# A nanobody against a fungal YCII-related domain

A leucine sits on one of the target's helices, a greasy side chain among mostly polar and charged neighbors. That helical stretch and a nearby loop form the site addressed here by a nanobody, a single antibody domain. The target is a YCII-related domain-containing protein from Ascomycota, and the sequence used may be just one domain of it.

Target sequence: MSNEFLCILPDKPDAQAKRLEVRSKHLEGVKPLVEAGKVVVGGAMLNAHPSEGETPSFKGSMLIVLGEKEEDAWEVIRNDIYTKSGVWDLNAAQVIPFKSAVRVGA

Starting nanobody: QVQLQESGGGLVQAGGSLRLSCAASGSSIRNLPAGWYRQAPGKQREFVAISHGGQPVYAGSVKGRFTISRDNAKNTVYLQMNSLEPEDTAVYYCNVQRGITDYWGQGTQVTVSA

Backbone model:
């Protein structure tokens, strides 16, 4: 009984430097969740697609988290280094019940 | 996939300079976050600097003294370290990030004598 939850996780203003600084710790935390099947899609939301060699401008993150209830997704979000270090703006975050129709590997 | 080779470490007196290089092979690192971490004996690995598309971010303890740069034609990331202090003594590791994977080099020793 696993449900999908779409997590829209805007960054706080001026968070881009901190996002880059702690990203390795974020990856370390997310990798076991991906391996366990808890996080099934993840990526960065952008303000625009960058040209070659240009620094991306980040809007935030997106995840699809599996769980029984919405709080299971919020728990993943709250425990992430991006929450703890002040990258994500949880006041603006959304967790939305979701049903995938198509997923193709990146 | 991505293989990283650091060079440029060594022994230097306080106030001196070193330039570290990290040559990547296997794939282009042009559009990937790439940077440097360091580990002193008995301490955890700590962030030094990272660059993504030319935007640098530095740890507070090295800001103004260290400069990260890239040469995309050579698939190489550099760390220019100026005004070195004994507290900068550590093994310096290159890091490149692709997707959810970190790639690490073998490390290069930097020793700063008083």
């Amino acid at each position: 009984m696993s449900n999908e939850f779409l997590c829209i996780l805007p960054d706080k203003p001026d968070a881009q430097a901190k996002r880059l600084e702690v990203r390795s710790k974020h990856l370390e935390g997310v990798k076991p969740l991906v391996e366990a099947g808890k996080v099934v899609v993840g990526g960065a939301m952008l303000n625009a697609h960058p040209s070659e060699g240009e620094t991306p401008s980040f809007k935030g993150s997106m995840l699809i988290v599996l769980g029984e209830k919405e709080e299971d997704a919020w728990e993943v979000i709250r425990n992430d280094i991006y929450t703890k270090s002040g990258v994500w703006d949880l006041n603006a975050a959304q967790v939305i019940p979701f049903k995938s129709a198509v997923r193709v590997g990146a | 996939q991505v293989q990283l080779q650091e060079s440029g470490g060594g022994l230097v007196q306080a106030g001196g300079s070193l330039r570290l290089s990290c040559a990547a092979s296997g794939s282009s690192i042009r559009n990937l976050p790439a940077g440097w971490y360091r580990q002193a004996p008995g301490k955890q690995r700590e962030f030094v600097a990272i660059s993504h598309g030319g935007q640098p971010v530095y740890a507070g303890s090295v800001k103004g003294r260290f400069t990260i740069s890239r040469d995309n034609a050579k698939n190489t990331v550099y760390l220019q370290m100026n005004s070195l202090e004994p507290e900068d003594t550590a093994v310096y590791y290159c890091n490149v990030q692709r997707g959810i994977t970190d790639y690490w080099g073998q490390g290069t020793q930097v020793t700063v004598s008083a």

Residues are numbered sequentially along each chain, not by an antibody scheme. Nothing was measured: the structures were predicted, and the effect of each substitution was judged from those predictions.

The leucine is target L20. In the starting model, the nanobody's CDR2 loop lay against it and target T55, CDR1 reached target E52 and G53, and CDR3 ran along the helical surface from R23 to V34. A script made substitutions in the nanobody, each step starting from the incumbent, the best design so far.

Step 1. I100L changed a CDR3 residue that rested against target K31 and V34. The design ranked far lower than the incumbent, and the model could no longer place the nanobody reliably. Leucine differs from isoleucine only in its branching, so the starting interface may have had little margin for even a small change of shape.

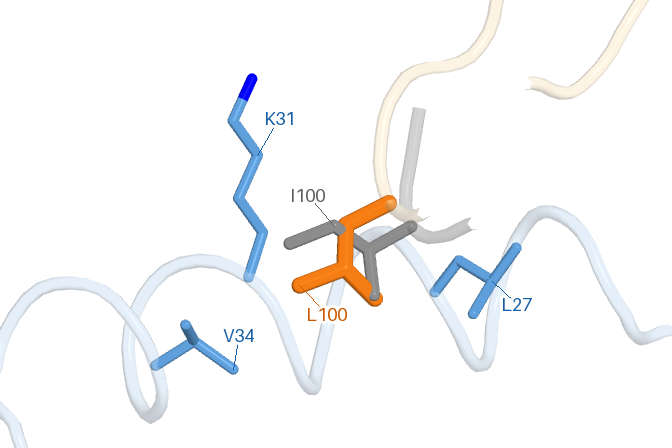
I100L near target L27, K31 and V34, with the old side chain in gray, the new one in orange and target residues in blue. These views use one predicted model apiece and draw its polar contacts as dashes; only those that persist from model to model count as bonds in the text.

Step 2. D102Y replaced a CDR3 aspartate that hydrogen-bonded to target S24 and lay near the like charge of target E28. Predicted affinity fell sharply, and no dependable binding geometry emerged. Tyrosine removed the charge clash, but its ring may have been too bulky beside the helix.

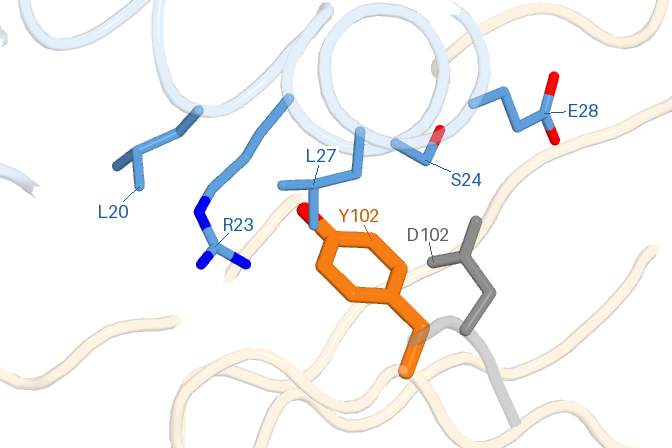
D102Y beside target R23, S24, L27 and E28.

Step 3. N31R altered a CDR1 asparagine that hydrogen-bonded to target E52 and the backbone of target G53. It was computed to be strongly unfavorable. Despite its opposite charge, the arginine only grazed E52, and CDR2's hydrogen bonds shifted too. A short amide probably fits this loop better than a long cation.

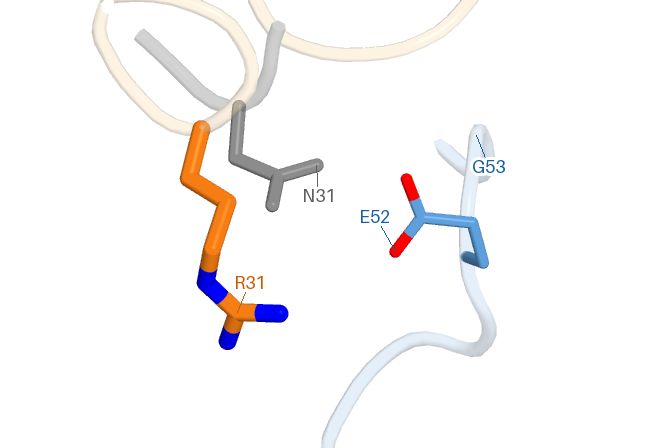
N31R next to target E52 and G53.

Step 4. N31F/P33M changed the same asparagine along with a CDR1 proline that just brushed target R23. By the model, this design was much less likely to bind, and its placement was uncertain. Phenylalanine cannot make the amide's hydrogen bonds, and losing proline may loosen the loop, but the two effects could not be separated.

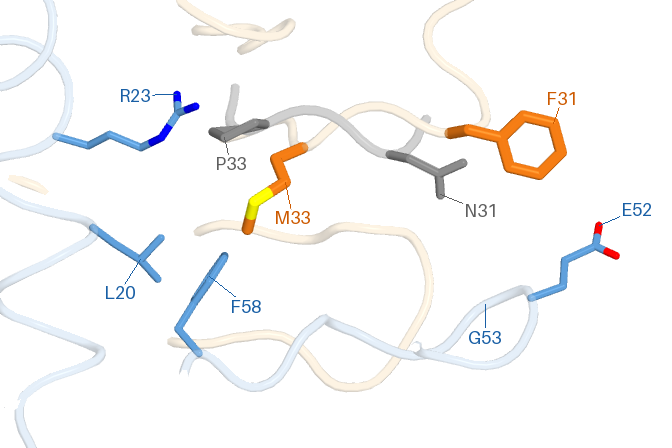
N31F/P33M with target L20, R23, E52 and G53.

Step 5. P33T/H52F paired another replacement of that proline with a change in CDR2, where H52 packed against target L20 and P56 and made a backbone hydrogen bond to target T55. The pair ranked far lower. With no trustworthy complex to inspect, the cause could have been a looser CDR1, the loss of histidine's polar ring, or both.

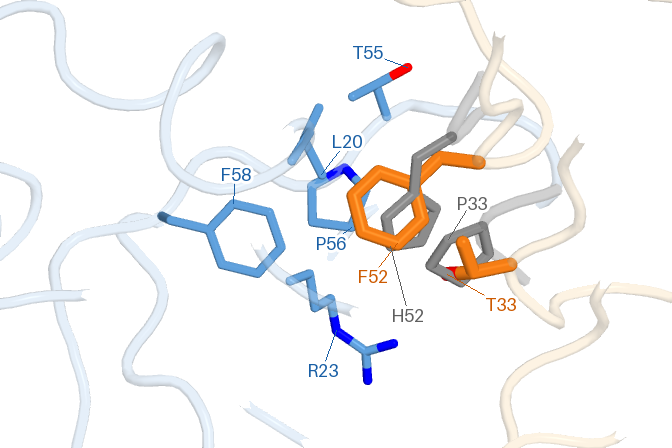
P33T/H52F among target L20, R23, T55 and P56.

Step 6. G99H/I100M changed adjacent CDR3 residues: the glycine's backbone hydrogen-bonded to target R23, and the isoleucine lay on target K31 and V34. Predicted affinity dropped steeply, and the model did not settle on an arrangement. The added ring or the more flexible methionine might each have disturbed the loop's fit.

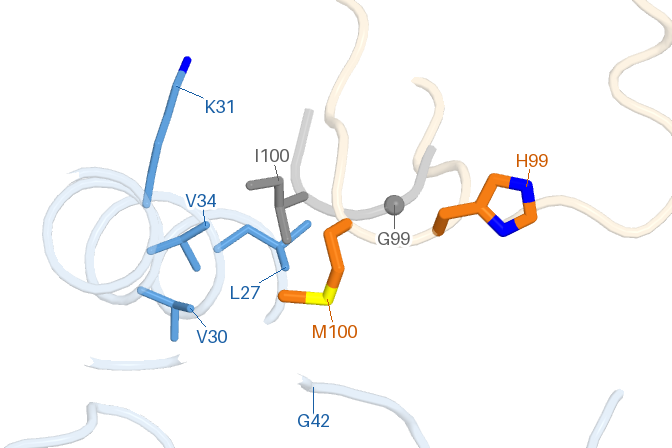
G99H/I100M near target L27, V30, K31 and V34.

Step 7. G53L/G54Q replaced both glycines in CDR2. Nanobody G53 made a backbone hydrogen bond to target T55, while G54 hardly reached target G53 and T55. The combination was computed to be very unfavorable and gave no reliable pose. Glycine allows turns that other residues resist, and at least one of these positions may have needed that freedom.

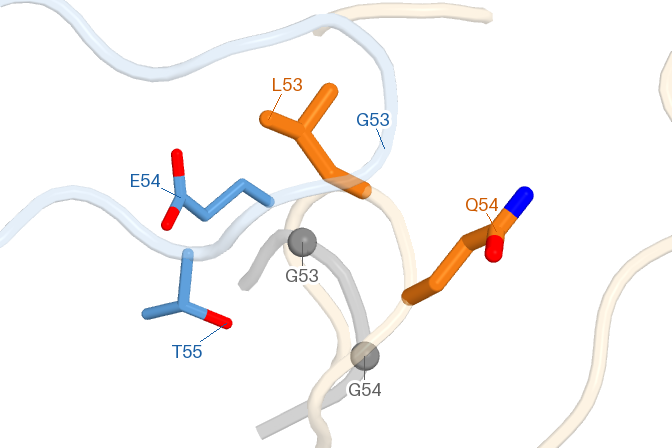
G53L/G54Q facing target G53, E54 and T55.

Step 8. G54Q alone changed the glycine that only skimmed the target loop. It ranked far higher and became the incumbent. Q54 took over the backbone hydrogen bond to target T55 from nanobody G53. In CDR1, P33 settled against target L20, and R30 traded its salt bridge with target E52 for packing on target G53. A residue less flexible than glycine may have steadied the turn, and the result pointed to G53L as the trouble in step 7.

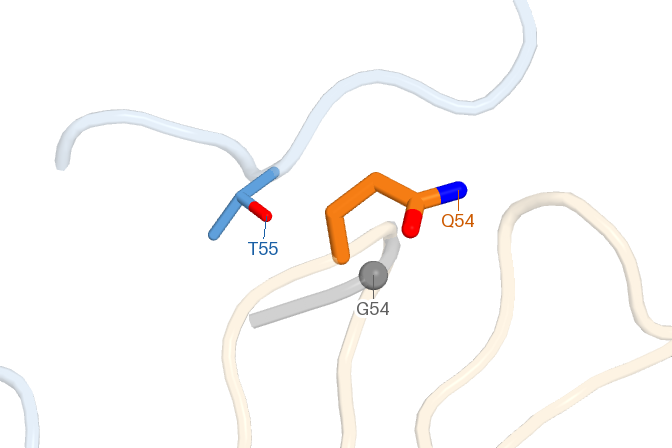
G54Q beside target T55.

Step 9. S51N enlarged a CDR2 serine that made only marginal contact with target L20. The design was far less likely to bind, by the model. N51 found no steady partner on the target, and nanobody P33 left L20, although R30 regained its salt bridge. The larger side chain may have distorted the base of CDR2, though the contacts do not establish this.

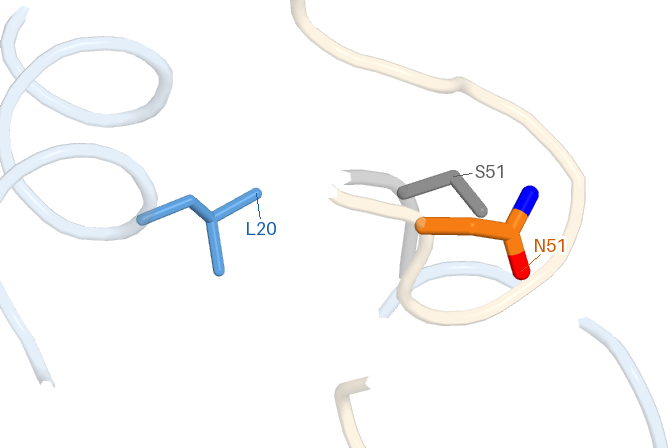
S51N near target L20.

Step 10. H52D put an acid in place of the histidine lying on target L20 and P56. Predicted affinity fell a long way, leaving no credible model of the complex. Aspartate offers little surface to these nonpolar residues, and burying its charge would probably be costly.

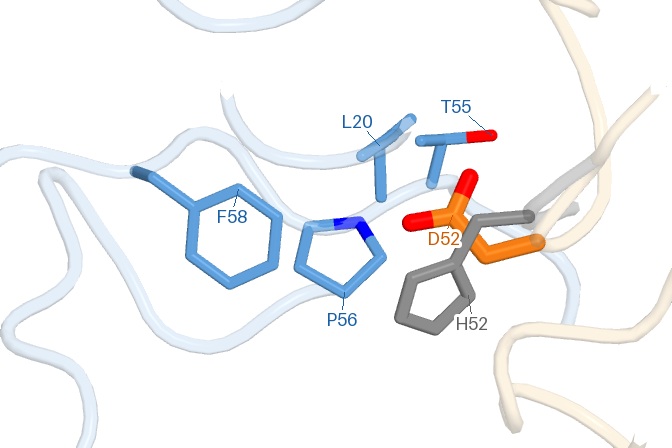
H52D with target L20, T55, P56 and F58.

Step 11. D102Q returned to the aspartate bonded to target S24 and close to target E28. Predicted affinity rose, and this became the incumbent. Q102 hydrogen-bonded to both the side chain and backbone of S24 and packed against it and target L27. Framework Y37 also met S24, while R30 recovered its salt bridge and P33 slipped off target L20. Glutamine likely relieved the repulsion while staying slimmer than the tyrosine of step 2.

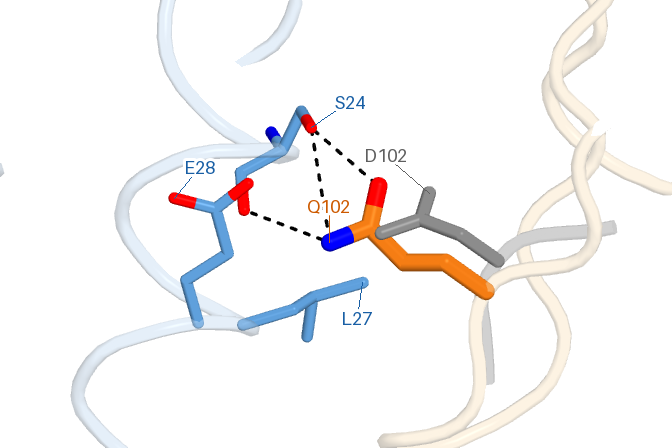
D102Q against target S24, L27 and E28.

Step 12. V57M lengthened a CDR2 valine that sat on target A17 and L20. The design ranked lower. Methionine kept A17 but reached toward target E21 instead of L20; nanobody H52 also lost L20, and Q97 lost its packing on target R23. The compact valine seems better at holding CDR2 close to the leucine.

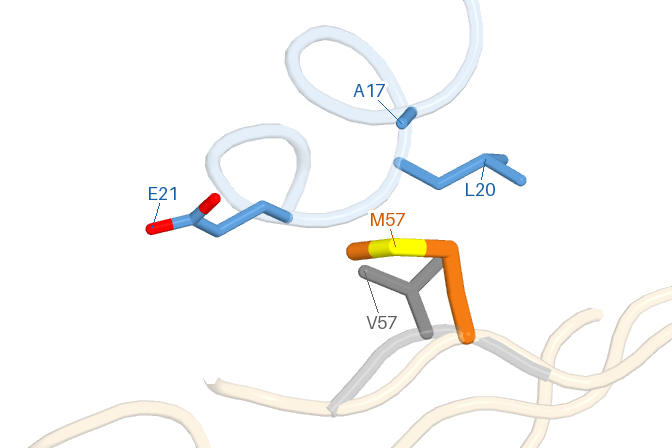
V57M alongside target A17, L20 and E21.

Step 13. I50W exchanged another CDR2 partner of target L20 for the largest side chain. The substitution was computed to be highly unfavorable. Tryptophan still touched L20, but nanobody N31 lost its hydrogen bonds to target E52 and G53. The extra bulk may have pushed CDR1 away from the target loop.

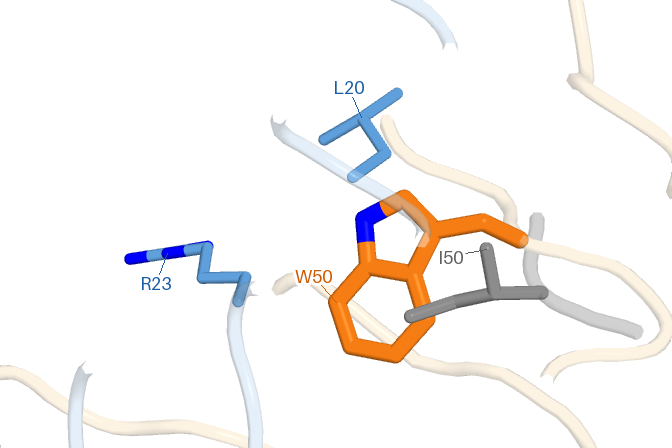
I50W near target L20 and R23.

Step 14. Q55L/G99D changed a CDR2 glutamine, by then only lightly touching target T55, and the CDR3 glycine whose backbone bonded to target R23. By the model, the design was more likely to bind, and both substitutions were carried forward. L55 packed on T55 and made a backbone hydrogen bond to it, while D99 simply kept the bond to R23. Nanobody Q54 gained a bond to the backbone of target G53, and P33 returned to target L20. A snugger CDR2 was a plausible cause, though this step alone could not assign credit.

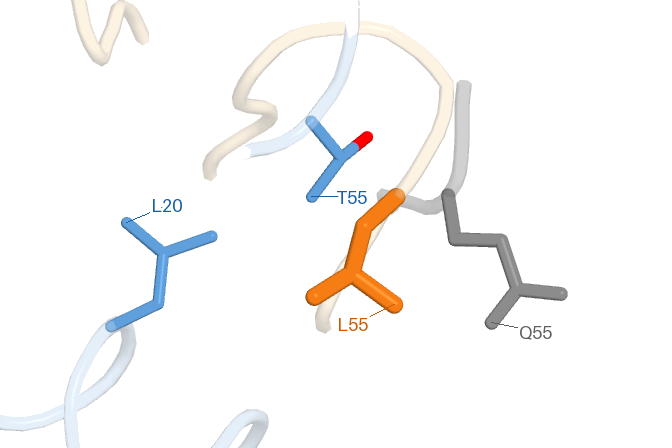
Q55L beside target L20 and T55.

Step 15. Q54K replaced a glutamine that now hydrogen-bonded to target T55 and the backbone of target G53. The ranking was essentially unchanged, so the incumbent stayed. Lysine kept only the backbone bond to T55, suggesting that the main chain mattered more here than the amide.

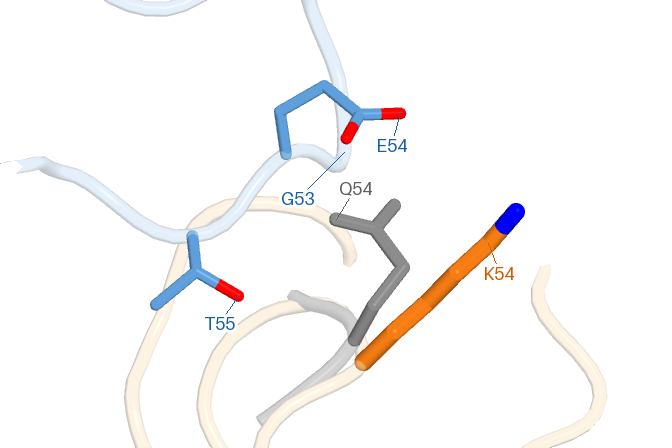
Q54K next to target G53, E54 and T55.

Step 16. I100K put a positive charge at the CDR3 position resting on target K31 and V34. Predicted affinity plunged, and the nanobody's position became uncertain. Lysine would probably be repelled by K31 and make a poor partner for the nonpolar V34.

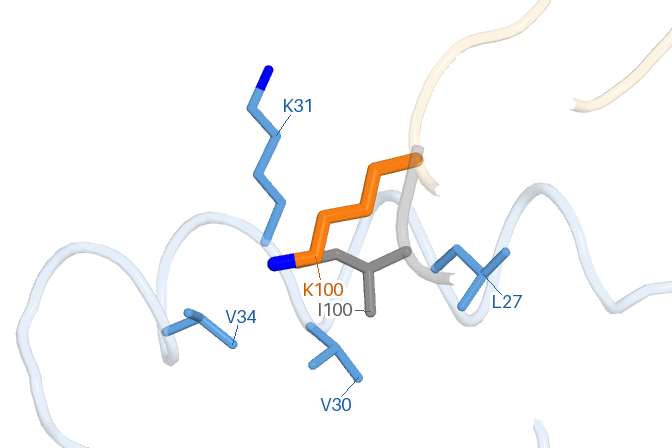
I100K among target L27, V30, K31 and V34.

Step 17. L55F swapped the leucine on target T55 for an aromatic ring. This was computed to be about neutral and was not kept. Phenylalanine preserved the T55 contacts and also reached target Q16, A17 and L20. There appeared to be room for a larger hydrophobic group, but the wider contact brought no predicted gain.

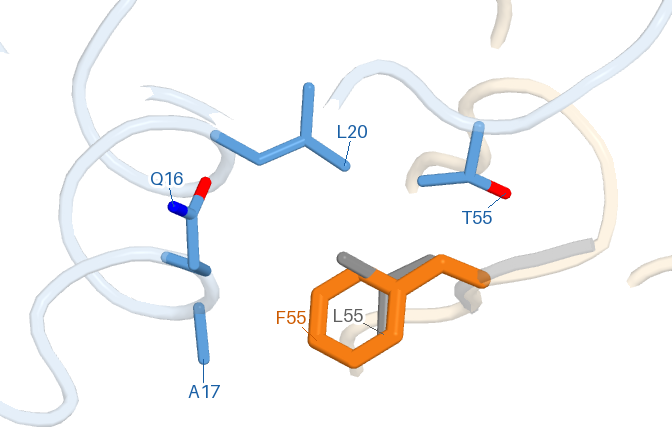
L55F with target Q16, A17, L20 and T55.

Step 18. D99G restored the original glycine where the backbone met target R23. Predicted affinity held about level, and the incumbent kept D99. The backbone hydrogen bond survived, so the aspartate's charge apparently added little. Because this design retained Q55L without G99D, it pointed to the leucine as the source of the gain in step 14.

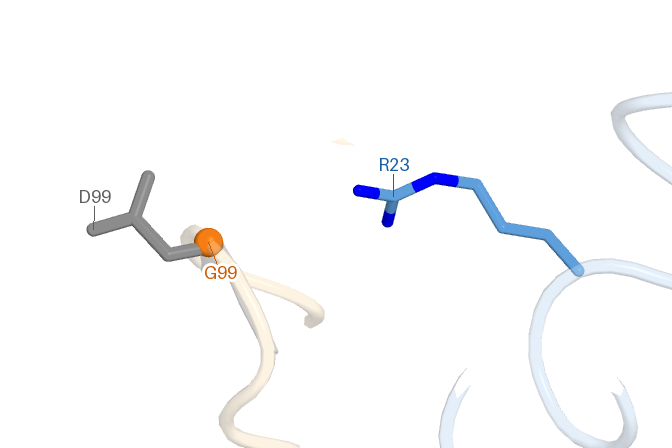
D99G beside target R23.

Step 19. Q54H/I100L changed the glutamine bonded to the target loop and the isoleucine on target K31 and V34. The design ranked about even with the incumbent and did not replace it. H54 kept the backbone bond to target T55, and L100 held V34 but not K31. I100L had been very costly in step 1. Perhaps the improved interface could now absorb it, although compensation by H54 cannot be excluded.

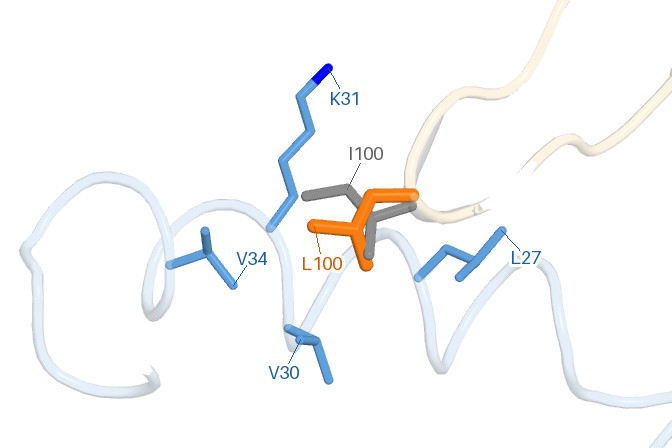
I100L near target L27, V30, K31 and V34.

The best design overall came from step 14 and carried G54Q/Q55L/G99D/D102Q. It ranked far higher than the starting nanobody, and its interface was predicted with confidence.

Final nanobody: QVQLQESGGGLVQAGGSLRLSCAASGSSIRNLPAGWYRQAPGKQREFVAISHGQLPVYAGSVKGRFTISRDNAKNTVYLQMNSLEPEDTAVYYCNVQRDITQYWGQGTQVTVSA

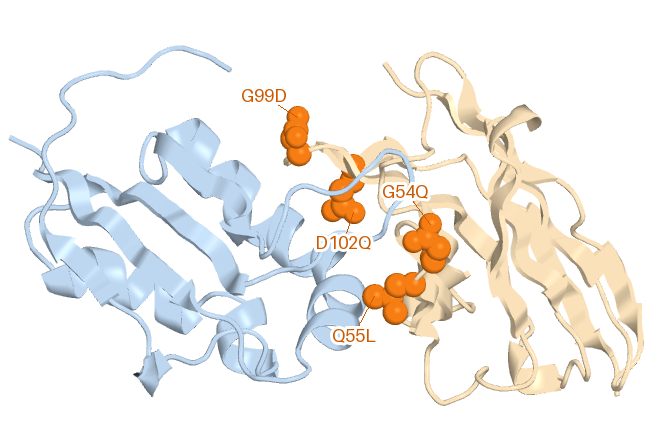
The final complex, with the target in pale blue, the nanobody in pale orange and the side chains that differ from the start as orange spheres.

Against this target, the predictions favor a close-fitting cover for target L20, supplied by nanobody I50, H52, V57 and P33. More bulk at 50 or 57, or an acid at 52, lowered predicted affinity. Along the target loop, they favor backbone hydrogen bonds to T55, with small residues kept at nanobody positions 51 and 53, a non-glycine residue at 54 (glutamine, lysine or histidine) and a hydrophobic one at 55 (leucine or phenylalanine). Target E52 and G53 were better served by the short amide of nanobody N31 than by arginine.

On the helical side, the predictions favor a slim, neutral hydrogen-bonding residue at nanobody position 102, facing target S24, over an acid or a large ring. Position 100 suits a branched hydrophobic residue against target V34, with isoleucine the safest and lysine one to avoid. Position 99 meets target R23 through its backbone and accepted glycine or aspartate. Nanobody Q97, Y37 and F47 also lined the interface but were never varied. Throughout, the model favored side chains that preserved the fit of the loops over those that merely added size or an opposite charge.